The starting design was an antibody Fv that sat against a loop of a DUF1878 domain-containing protein from Bacillaceae, mainly through its light-chain CDR3. All structures and effects described here were predicted by a model, and none was tested in an experiment.

Target sequence: MDSRQILDRIQLLEYHMRLLAEAVDKTEYELNKLLVKSNITEREAAEFFALCERMNKVMEEQKAEGFLHFHPLFQEFVSLLPSKLDSREVVTACLRQKVFVPLMTEFNKYL

Starting design, numbered sequentially along each chain: VH: QVQLQQSGAELVRPGTSVKISCKASGYGVDVEKIGWVKQRPGHGLEWIGDIDLDDGQTNYNEKFKGKATLTADTSSSTAYMQLSSLTSEDSAVYFCATYDETLKYWGQGTTLTVSS VL: DIQMTQSSSSFSVSLGDRTTITCKASEDVNGYVAWFQQKPGNAPRLLISGASTLETGVPSRFSGSGSGKDYTLSITSLQTEDVATYYCQQEIKLPLTFGGGTKLEIK

The two are predicted to dock like this:
Amino acid sequence: MDSRQILDRIQLLEYHMRLLAEAVDKTEYELNKLLVKSNITEREAAEFFALCERMNKVMEEQKAEGFLHFHPLFQEFVSLLPSKLDSREVVTACLRQKVFVPLMTEFNKYL
Amino acid sequence: QVQLQQSGAELVRPGTSVKISCKASGYGVDVEKIGWVKQRPGHGLEWIGDIDLDDGQTNYNEKFKGKATLTADTSSSTAYMQLSSLTSEDSAVYFCATYDETLKYWGQGTTLTVSS
Amino acid sequence: DIQMTQSSSSFSVSLGDRTTITCKASEDVNGYVAWFQQKPGNAPRLLISGASTLETGVPSRFSGSGSGKDYTLSITSLQTEDVATYYCQQEIKLPLTFGGGTKLEIK
């Protein structure tokens, strides 16, 4: 594949991405929009989702033990969050997209 | 600013039940939760549980499950604690307090004496 | 349950002196500690929440500090009205638990 063919494919993909972005902008998929805006790779996204699932499980175990505050868990979340992602933006986007709602509702208290 | 008024002292016999009231009042007050605390000489302060005045949701200290029952009347901003199957170990001063992460405004206390 | 231990049951202190009252938790409470003052025949009075936040109307001679498992209440110029029993209480985990109390007396 020569350099011209590669450039033409990139330009086509860029055009199609602009069309899809226009359609997506009208949706409530705020986390997906944030991941795209922040150039999050598929691997980084998988690590982020695994982090959120682990944090939620720990939070539910702590609630069952009677804990009333989750600031240490939030601090751990922030420390492990990919540097491309801002914790305030992530929490807000998750709540708007309605993903990890119990976890992000708690973390919202510590922003 | 917030005032909690508890019902008066009770002298009762073993094996009976008693119901203590705690009425919240005060200008600009939106009391959401009431906590209950037991105090006996030599036993310090023990948290019994709390109740949400809006939805009636409760938390109990496991030590007091089966002994204490917390209820609320939202329309009157009044919390109630019923103590059942009374013994001499239930003789104490019982306090209610507003609870918003901290036990902040306390009632005057209700002295319960269980005497044979 | 989290145990709150006040190692001294009583102190005798001269008027105008500084005193401190200590409280140790059985596990880390992350600054979620309250301090109460109780005089005979009265309900407890909240002095300090969150380890160091002074409640409105509490004299500034009272202060709280600490972290982890170890917390202190300080009184810097003891007054006669400060004669009372002082309780710590953890706020982090149900059941809420209190220290055994420290009685403060004047020499």
């Amino acid at each position: 594949m020569d350099s011209r063919q590669i450039l033409d494919r990139i330009q086509l993909l860029e055009y199609h991405m602009r069309l899809l972005a226009e359609a997506v902008d009208k949706t409530e998929y705020e986390l997906n929009k944030l991941l795209v805006k922040s150039n999050i790779t598929e691997r980084e996204a998988a690590e982020f989702f695994a982090l959120c699932e682990r944090m939620n499980k720990v939070m539910e175990e702590q609630k069952a033990e009677g804990f009333l505050h989750f600031h240490p868990l939030f601090q751990e979340f922030v420390s492990l969050l990919p540097s491309k992602l801002d914790s305030r933006e992530v929490v807000t986007a998750c709540l708007r997209q309605k993903v990890f709602v119990p976890l992000m509702t708690e973390f919202n208290k510590y922003l | 600013q917030v005032q909690l008024q508890q019902s008066g002292a009770e002298l009762v016999r073993p094996g009976t039940s008693v119901k203590i009231s705690c009425k919240a009042s005060g200008y600009g007050v939106d009391v959401e939760k009431i906590g209950w605390v037991k105090q006996r000489p030599g036993h310090g302060l023990e948290w019994i549980g709390d109740i949400d005045l809006d939805d009636g949701q409760t938390n109990y200290n496991e030590k007091f499950k089966g002994k204490a029952t917390l209820t609320a009347d939202t329309s009157s901003s009044t919390a109630y604690m019923q103590l059942s199957s009374l013994t001499s170990e239930d003789s104490a001063v019982y306090f209610c307090a507003t609870y918003d992460e901290t036990l902040k405004y306390w009632g005057q206390g209700t002295t319960l004496t269980v005497s044979s | 349950d989290i145990q709150m231990t006040q190692s001294s049951s009583s102190f005798s202190v001269s008027l105008g002196d500084r005193t401190t009252i200590t409280c140790k938790a059985s596990e880390d409470v992350n600054g979620y500690v309250a301090w109460f003052q109780q005089k005979p025949g009265n309900a407890p009075r909240l002095l300090i929440s969150g380890a160091s936040t002074l409640e409105t109307g509490v004299p500034s001679r009272f202060s709280g500090s600490g972290s982890g498992k170890d917390y202190t209440l300080s009184i810097t110029s003891l007054q006669t009205e400060d004669v009372a029993t002082y309780y710590c209480q953890q706020e982090i985990k149900l059941p809420l638990t209190f220290g055994g109390g420290t009685k403060l007396e004047i020499k």

Light-chain Ile92 and Leu94 formed backbone-to-backbone hydrogen bonds with target Leu68 and Gly66, respectively, and Lys93 between them lay along the loop. Target His69 was contacted by light-chain Tyr32 and Glu91 and by heavy-chain Glu101. This design served as the initial lead.

The first mutant, light-chain L96S, replaced a CDR3 leucine that grazed target Leu68. Predicted affinity fell, and the complex could not be modelled with confidence. Small, polar serine may have removed nonpolar support for the CDR.

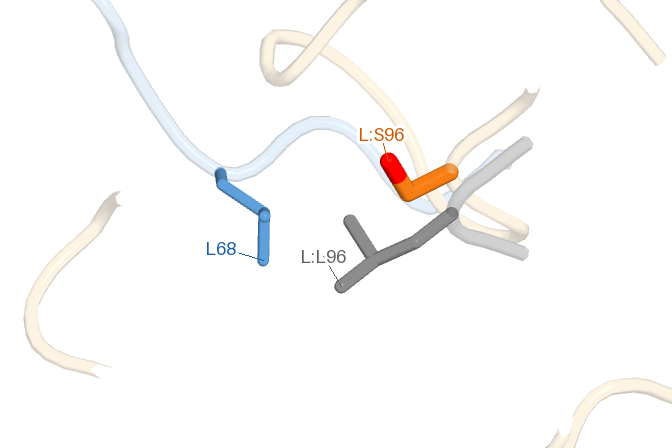
Light-chain L96S near target Leu68, with the old side chain gray, the new one orange and the target blue. Dashes in these pictures mark polar contacts in a single prediction; a bond that most other predictions lack is treated as absent in the text.

Heavy-chain Y99T shortened a CDR3 side chain that also only brushed target Leu68. Computed binding was essentially unchanged. Threonine made no persistent target contact, suggesting that the ring had contributed little.

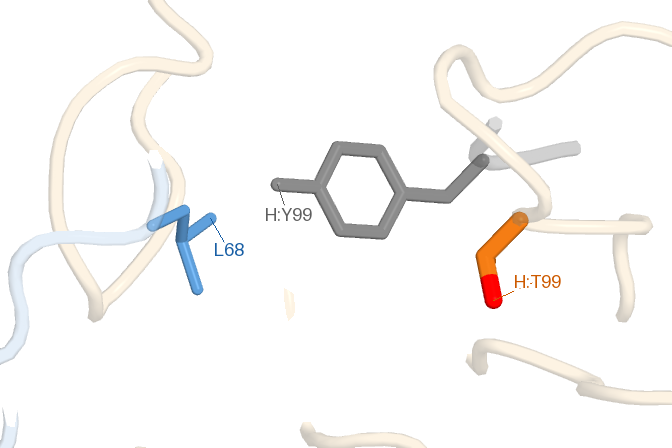
Heavy-chain Y99T near target Leu68.

Heavy-chain E101T was paired with light-chain N30I in CDR1. The glutamate had rested against target His69, while the asparagine just reached target Pro72. Predicted affinity stayed about level. Threonine kept the His69 contact and isoleucine settled against Pro72, with no net benefit from the added packing.

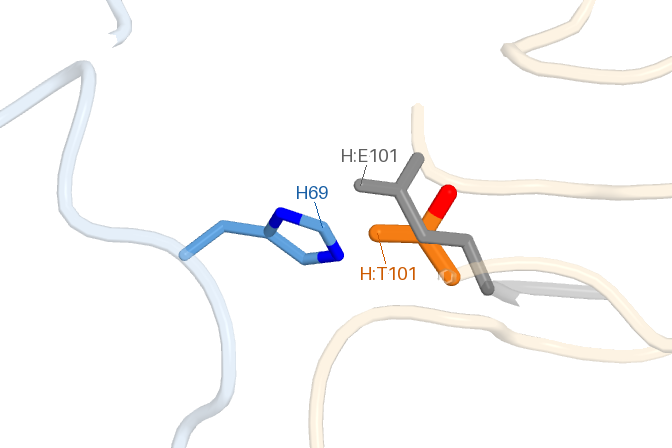
Heavy-chain E101T beside target His69.

Light-chain K93F replaced the lysine lying along target Glu65, Gly66 and Phe67. The edit was predicted to destabilize the complex severely, and no reliable binding mode emerged. A rigid ring may have been unable to follow the loop as the slender lysine did.

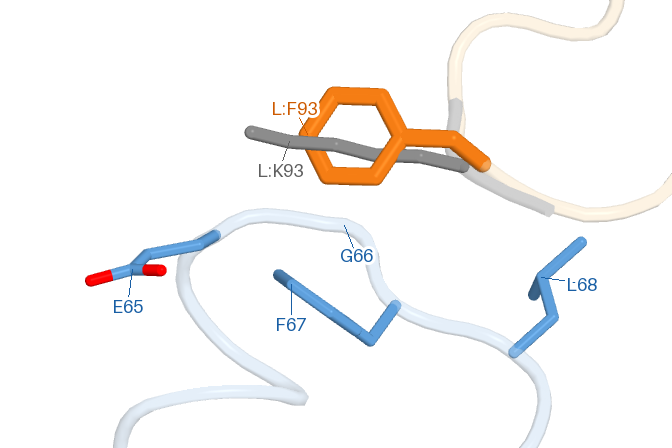
Light-chain K93F with target Glu65, Gly66, Phe67 and Leu68.

Light-chain E91Y changed a CDR3 glutamate linked to target His69 by a backbone hydrogen bond. Computed binding went up, and this mutant became the current lead. Tyrosine kept the bond and also packed against His69, although heavy-chain Glu101 lost its contact there. The new packing, or removal of a charge from the interface, could explain the gain.

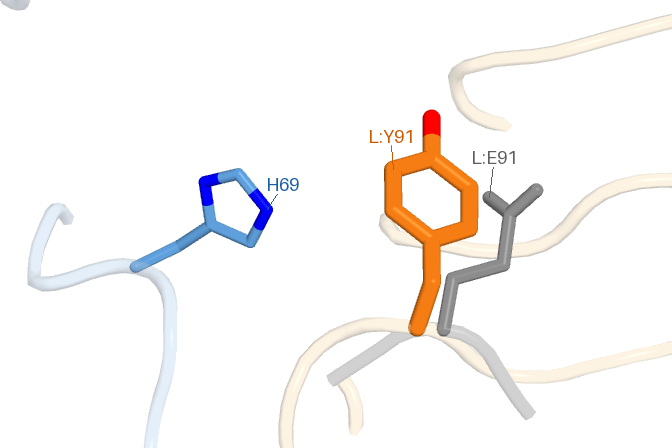
Light-chain E91Y beside target His69.

Light-chain Y91H and K93M together altered the tyrosine on target His69 and the lysine along target Glu65 to Phe67. Predicted affinity fell sharply, and the Fv could not be placed reliably. The K93F result made loss of the lysine a plausible cause, but the two edits were not separated.

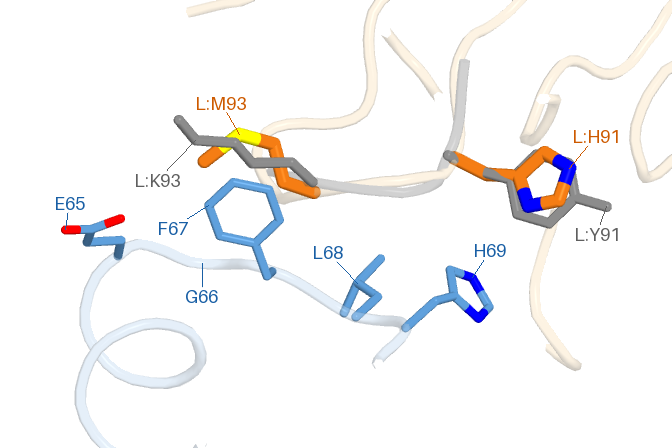
Light-chain Y91H and K93M with target Glu65 through His69.

Heavy-chain E32Y, at a CDR1 position without a lasting target contact, was combined with light-chain I92Y, where isoleucine lay against target Phe67. The mutant was inferior to the current lead by the score. Heavy-chain Tyr32 did not engage the target, while light-chain Tyr92 kept the isoleucine's contacts and added target His69. These contacts did not explain the decline.

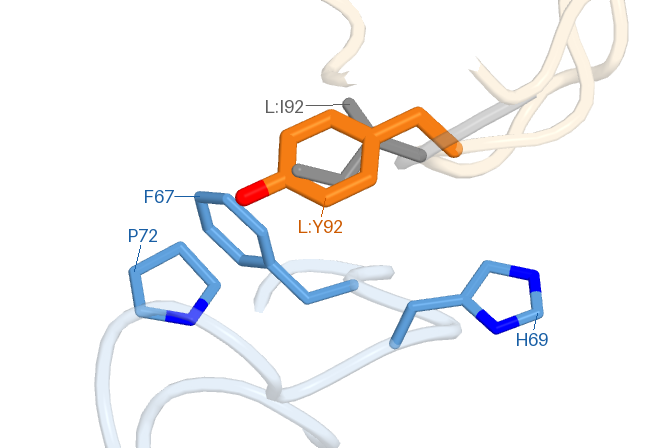
Light-chain I92Y with target Phe67, His69 and Pro72.

Light-chain Y32W and I92R replaced the CDR1 tyrosine on target His69 and the isoleucine on target Phe67. The pair was predicted to impair binding. Both new residues retained those contacts, but light-chain Asn30 lost the packing against target Pro72 that it had in the current lead. Extra bulk or charge may have shifted CDR1.

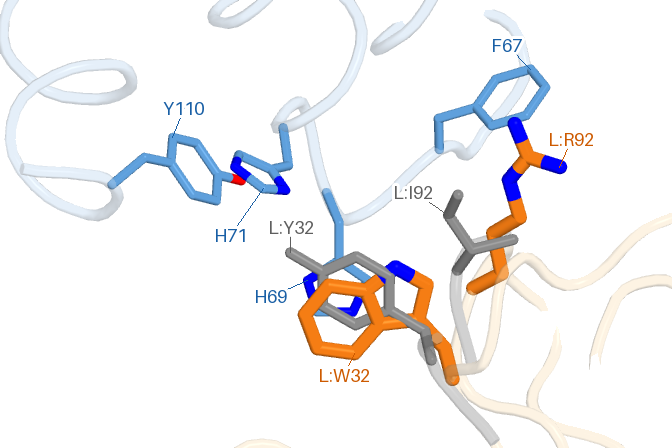
Light-chain Y32W and I92R with target Phe67, His69, His71 and Tyr110.

Light-chain N30W and I92Y put aromatic rings in place of the asparagine on target Pro72 and the isoleucine on target Phe67. Predicted affinity rose, and both edits were carried forward. Trp30 spread across target His71, Pro72 and Gln75 in the helix after the loop, Tyr92 again added target His69, and light-chain Tyr32 gained a hydrogen bond to His71. Since I92Y had also appeared in an inferior mutant, the broad tryptophan ring seemed the likelier contributor, though neither edit was made alone.

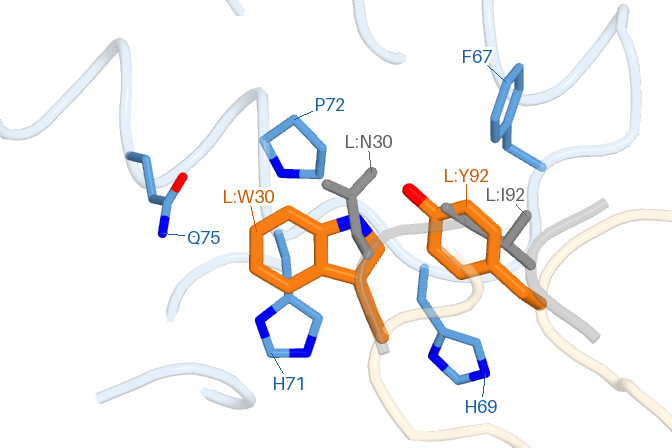
Light-chain N30W and I92Y with target Phe67, His69, His71, Pro72 and Gln75.

Light-chain L96K introduced a charge where leucine lightly touched target Leu68. Computed binding went down. Lysine made the same marginal contact, so, as with serine, the cost may have come from disturbing nonpolar packing around the CDR.

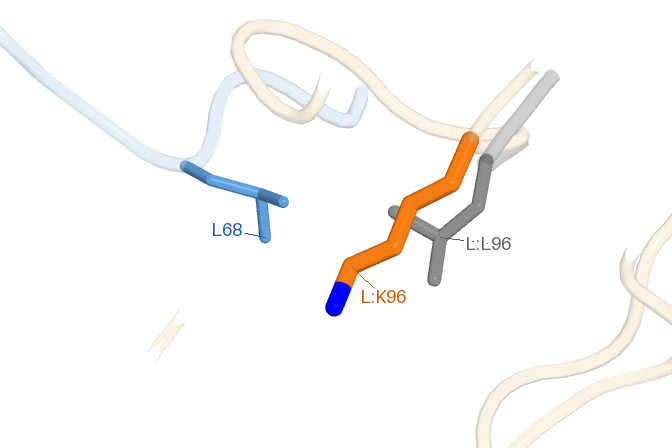
Light-chain L96K near target Leu68.

Light-chain Y92H and K93E changed the tyrosine against target Phe67 and His69 and the lysine against target Gly66 and Phe67. They were predicted to destabilize the complex greatly, leaving no dependable model of it. The smaller ring, loss of the lysine or a negative charge near target Glu65 could each have contributed.

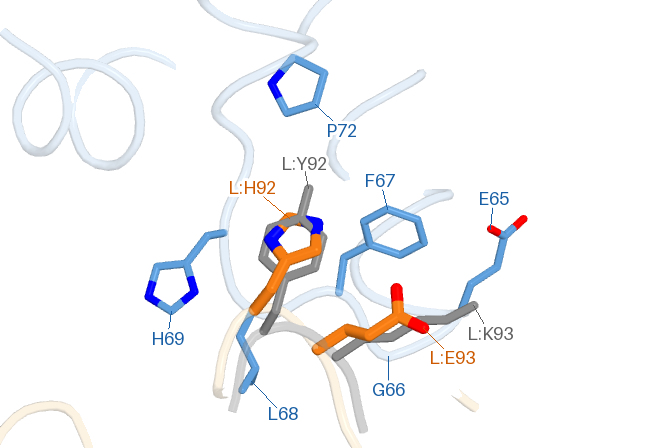
Light-chain Y92H and K93E with target Glu65 through His69 and Pro72.

Light-chain W30Q exchanged the ring covering target His71, Pro72 and Gln75 for a flexible amide. Predicted affinity fell steeply. Glutamine held no stable target contact, light-chain Tyr32 lost its hydrogen bond to His71, and packing against target His69 passed from light-chain Tyr92 to Tyr91. This single edit suggested that the tryptophan both anchored CDR1 on the helix and positioned its neighbors.

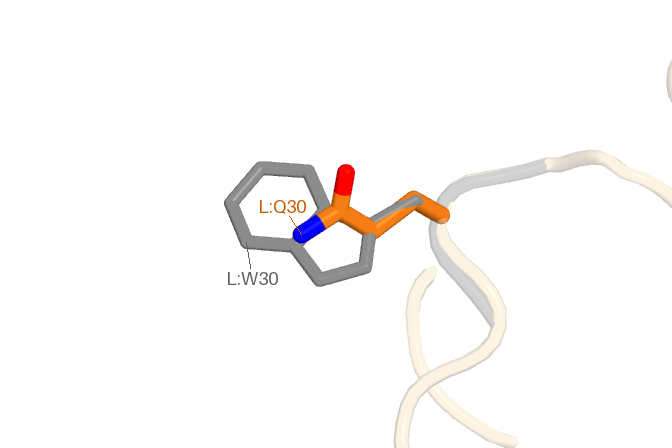
Light-chain W30Q, with the previous binder superimposed on the new pose.

Light-chain Y91S and L94F were made together. Tyr91 only skimmed target Leu68 and His69 in the current lead, whereas Leu94 packed against target Gly66 and Leu68. Computed binding hardly moved, and the lead was retained. Both positions kept their contacts, including the backbone bond to Gly66, implying some freedom in side-chain size.

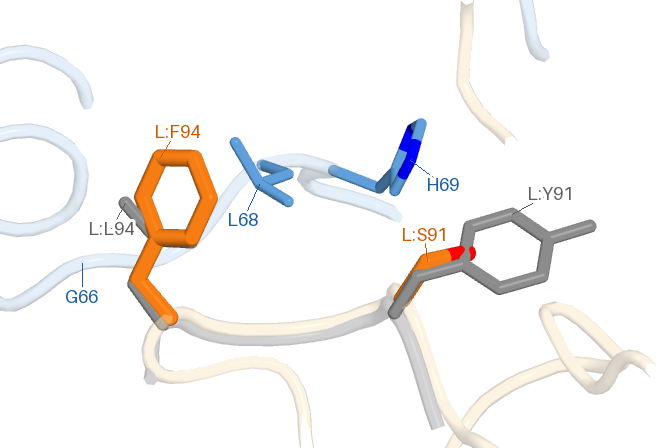
Light-chain Y91S and L94F with target Gly66, Leu68 and His69.

Light-chain Y32D and Y91N replaced two rings with short polar groups. Tyr32 had contacted target His69 and hydrogen-bonded to target His71, while Tyr91 lay loosely by target Leu68 and His69. The pair was predicted to improve binding and gave the new current lead. Asp32 packed against and hydrogen-bonded to both histidines, and Asn91 made a backbone hydrogen bond to His69. Heavy-chain Glu101 gained a hydrogen bond to His69 and a salt bridge with target Lys109, while light-chain Lys93 lost contact with target Gly66. The smaller side chains probably let a polar network close around the histidines, although their separate shares were unresolved.

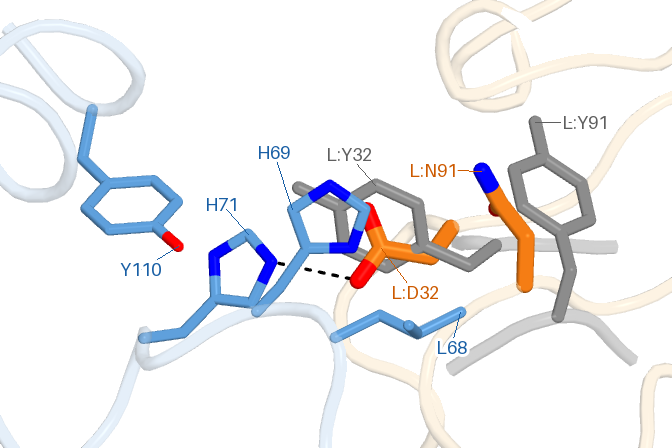
Light-chain Y32D and Y91N with target Leu68, His69, His71 and Tyr110.

Light-chain Y92P and K93R altered two residues resting on target Phe67. The tyrosine also touched target His69 and His71 and formed the backbone bond to target Leu68. Computed binding went down sharply, with no trustworthy docked structure. Proline lacks both an aromatic ring and a backbone amide hydrogen and may have disrupted the pairing, but the arginine could also have been responsible.

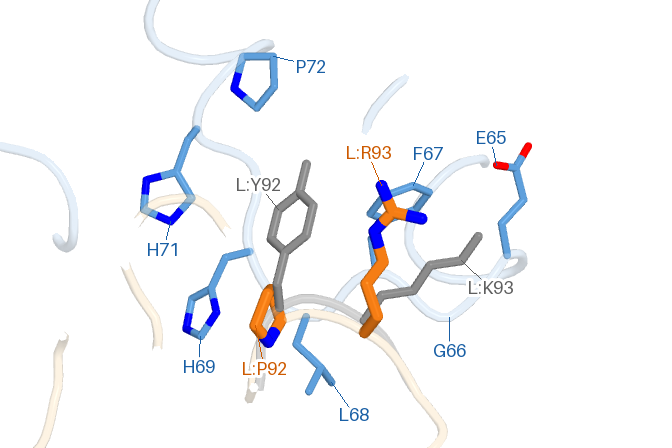
Light-chain Y92P and K93R, superimposed on the earlier pose, with target Glu65 through His69, His71 and Pro72.

The best design overall carried light-chain N30W, Y32D, E91N and I92Y. It was far superior to the starting design by the score, and its interface was predicted with confidence.

Final design: VH: QVQLQQSGAELVRPGTSVKISCKASGYGVDVEKIGWVKQRPGHGLEWIGDIDLDDGQTNYNEKFKGKATLTADTSSSTAYMQLSSLTSEDSAVYFCATYDETLKYWGQGTTLTVSS VL: DIQMTQSSSSFSVSLGDRTTITCKASEDVWGDVAWFQQKPGNAPRLLISGASTLETGVPSRFSGSGSGKDYTLSITSLQTEDVATYYCQQNYKLPLTFGGGTKLEIK

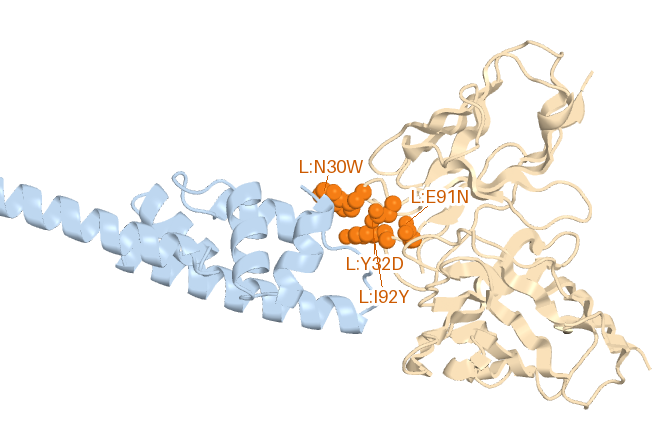
The final complex, with the target pale blue, the binder pale orange and side chains that differ from the start as orange spheres.

The predictions favored a binder that paired the backbone of light-chain positions 92 and 94 with target Leu68 and Gly66 and covered the adjoining helix with tryptophan at light-chain position 30. Around target His69 and His71, they favored the short polar combination of light-chain Asp32 and Asn91, joined by heavy-chain Glu101, whose acid group also reached target Lys109. Tyrosine at light-chain position 92 suited the loop when accompanied by Trp30, and position 94 accepted nonpolar leucine or phenylalanine. The changes to avoid in the light chain were glutamine in place of Trp30, polar or charged replacements for Leu96, probably proline at position 92, and loss of Lys93. Every mutant lacking that lysine had much weaker predicted binding, although only K93F tested the position alone.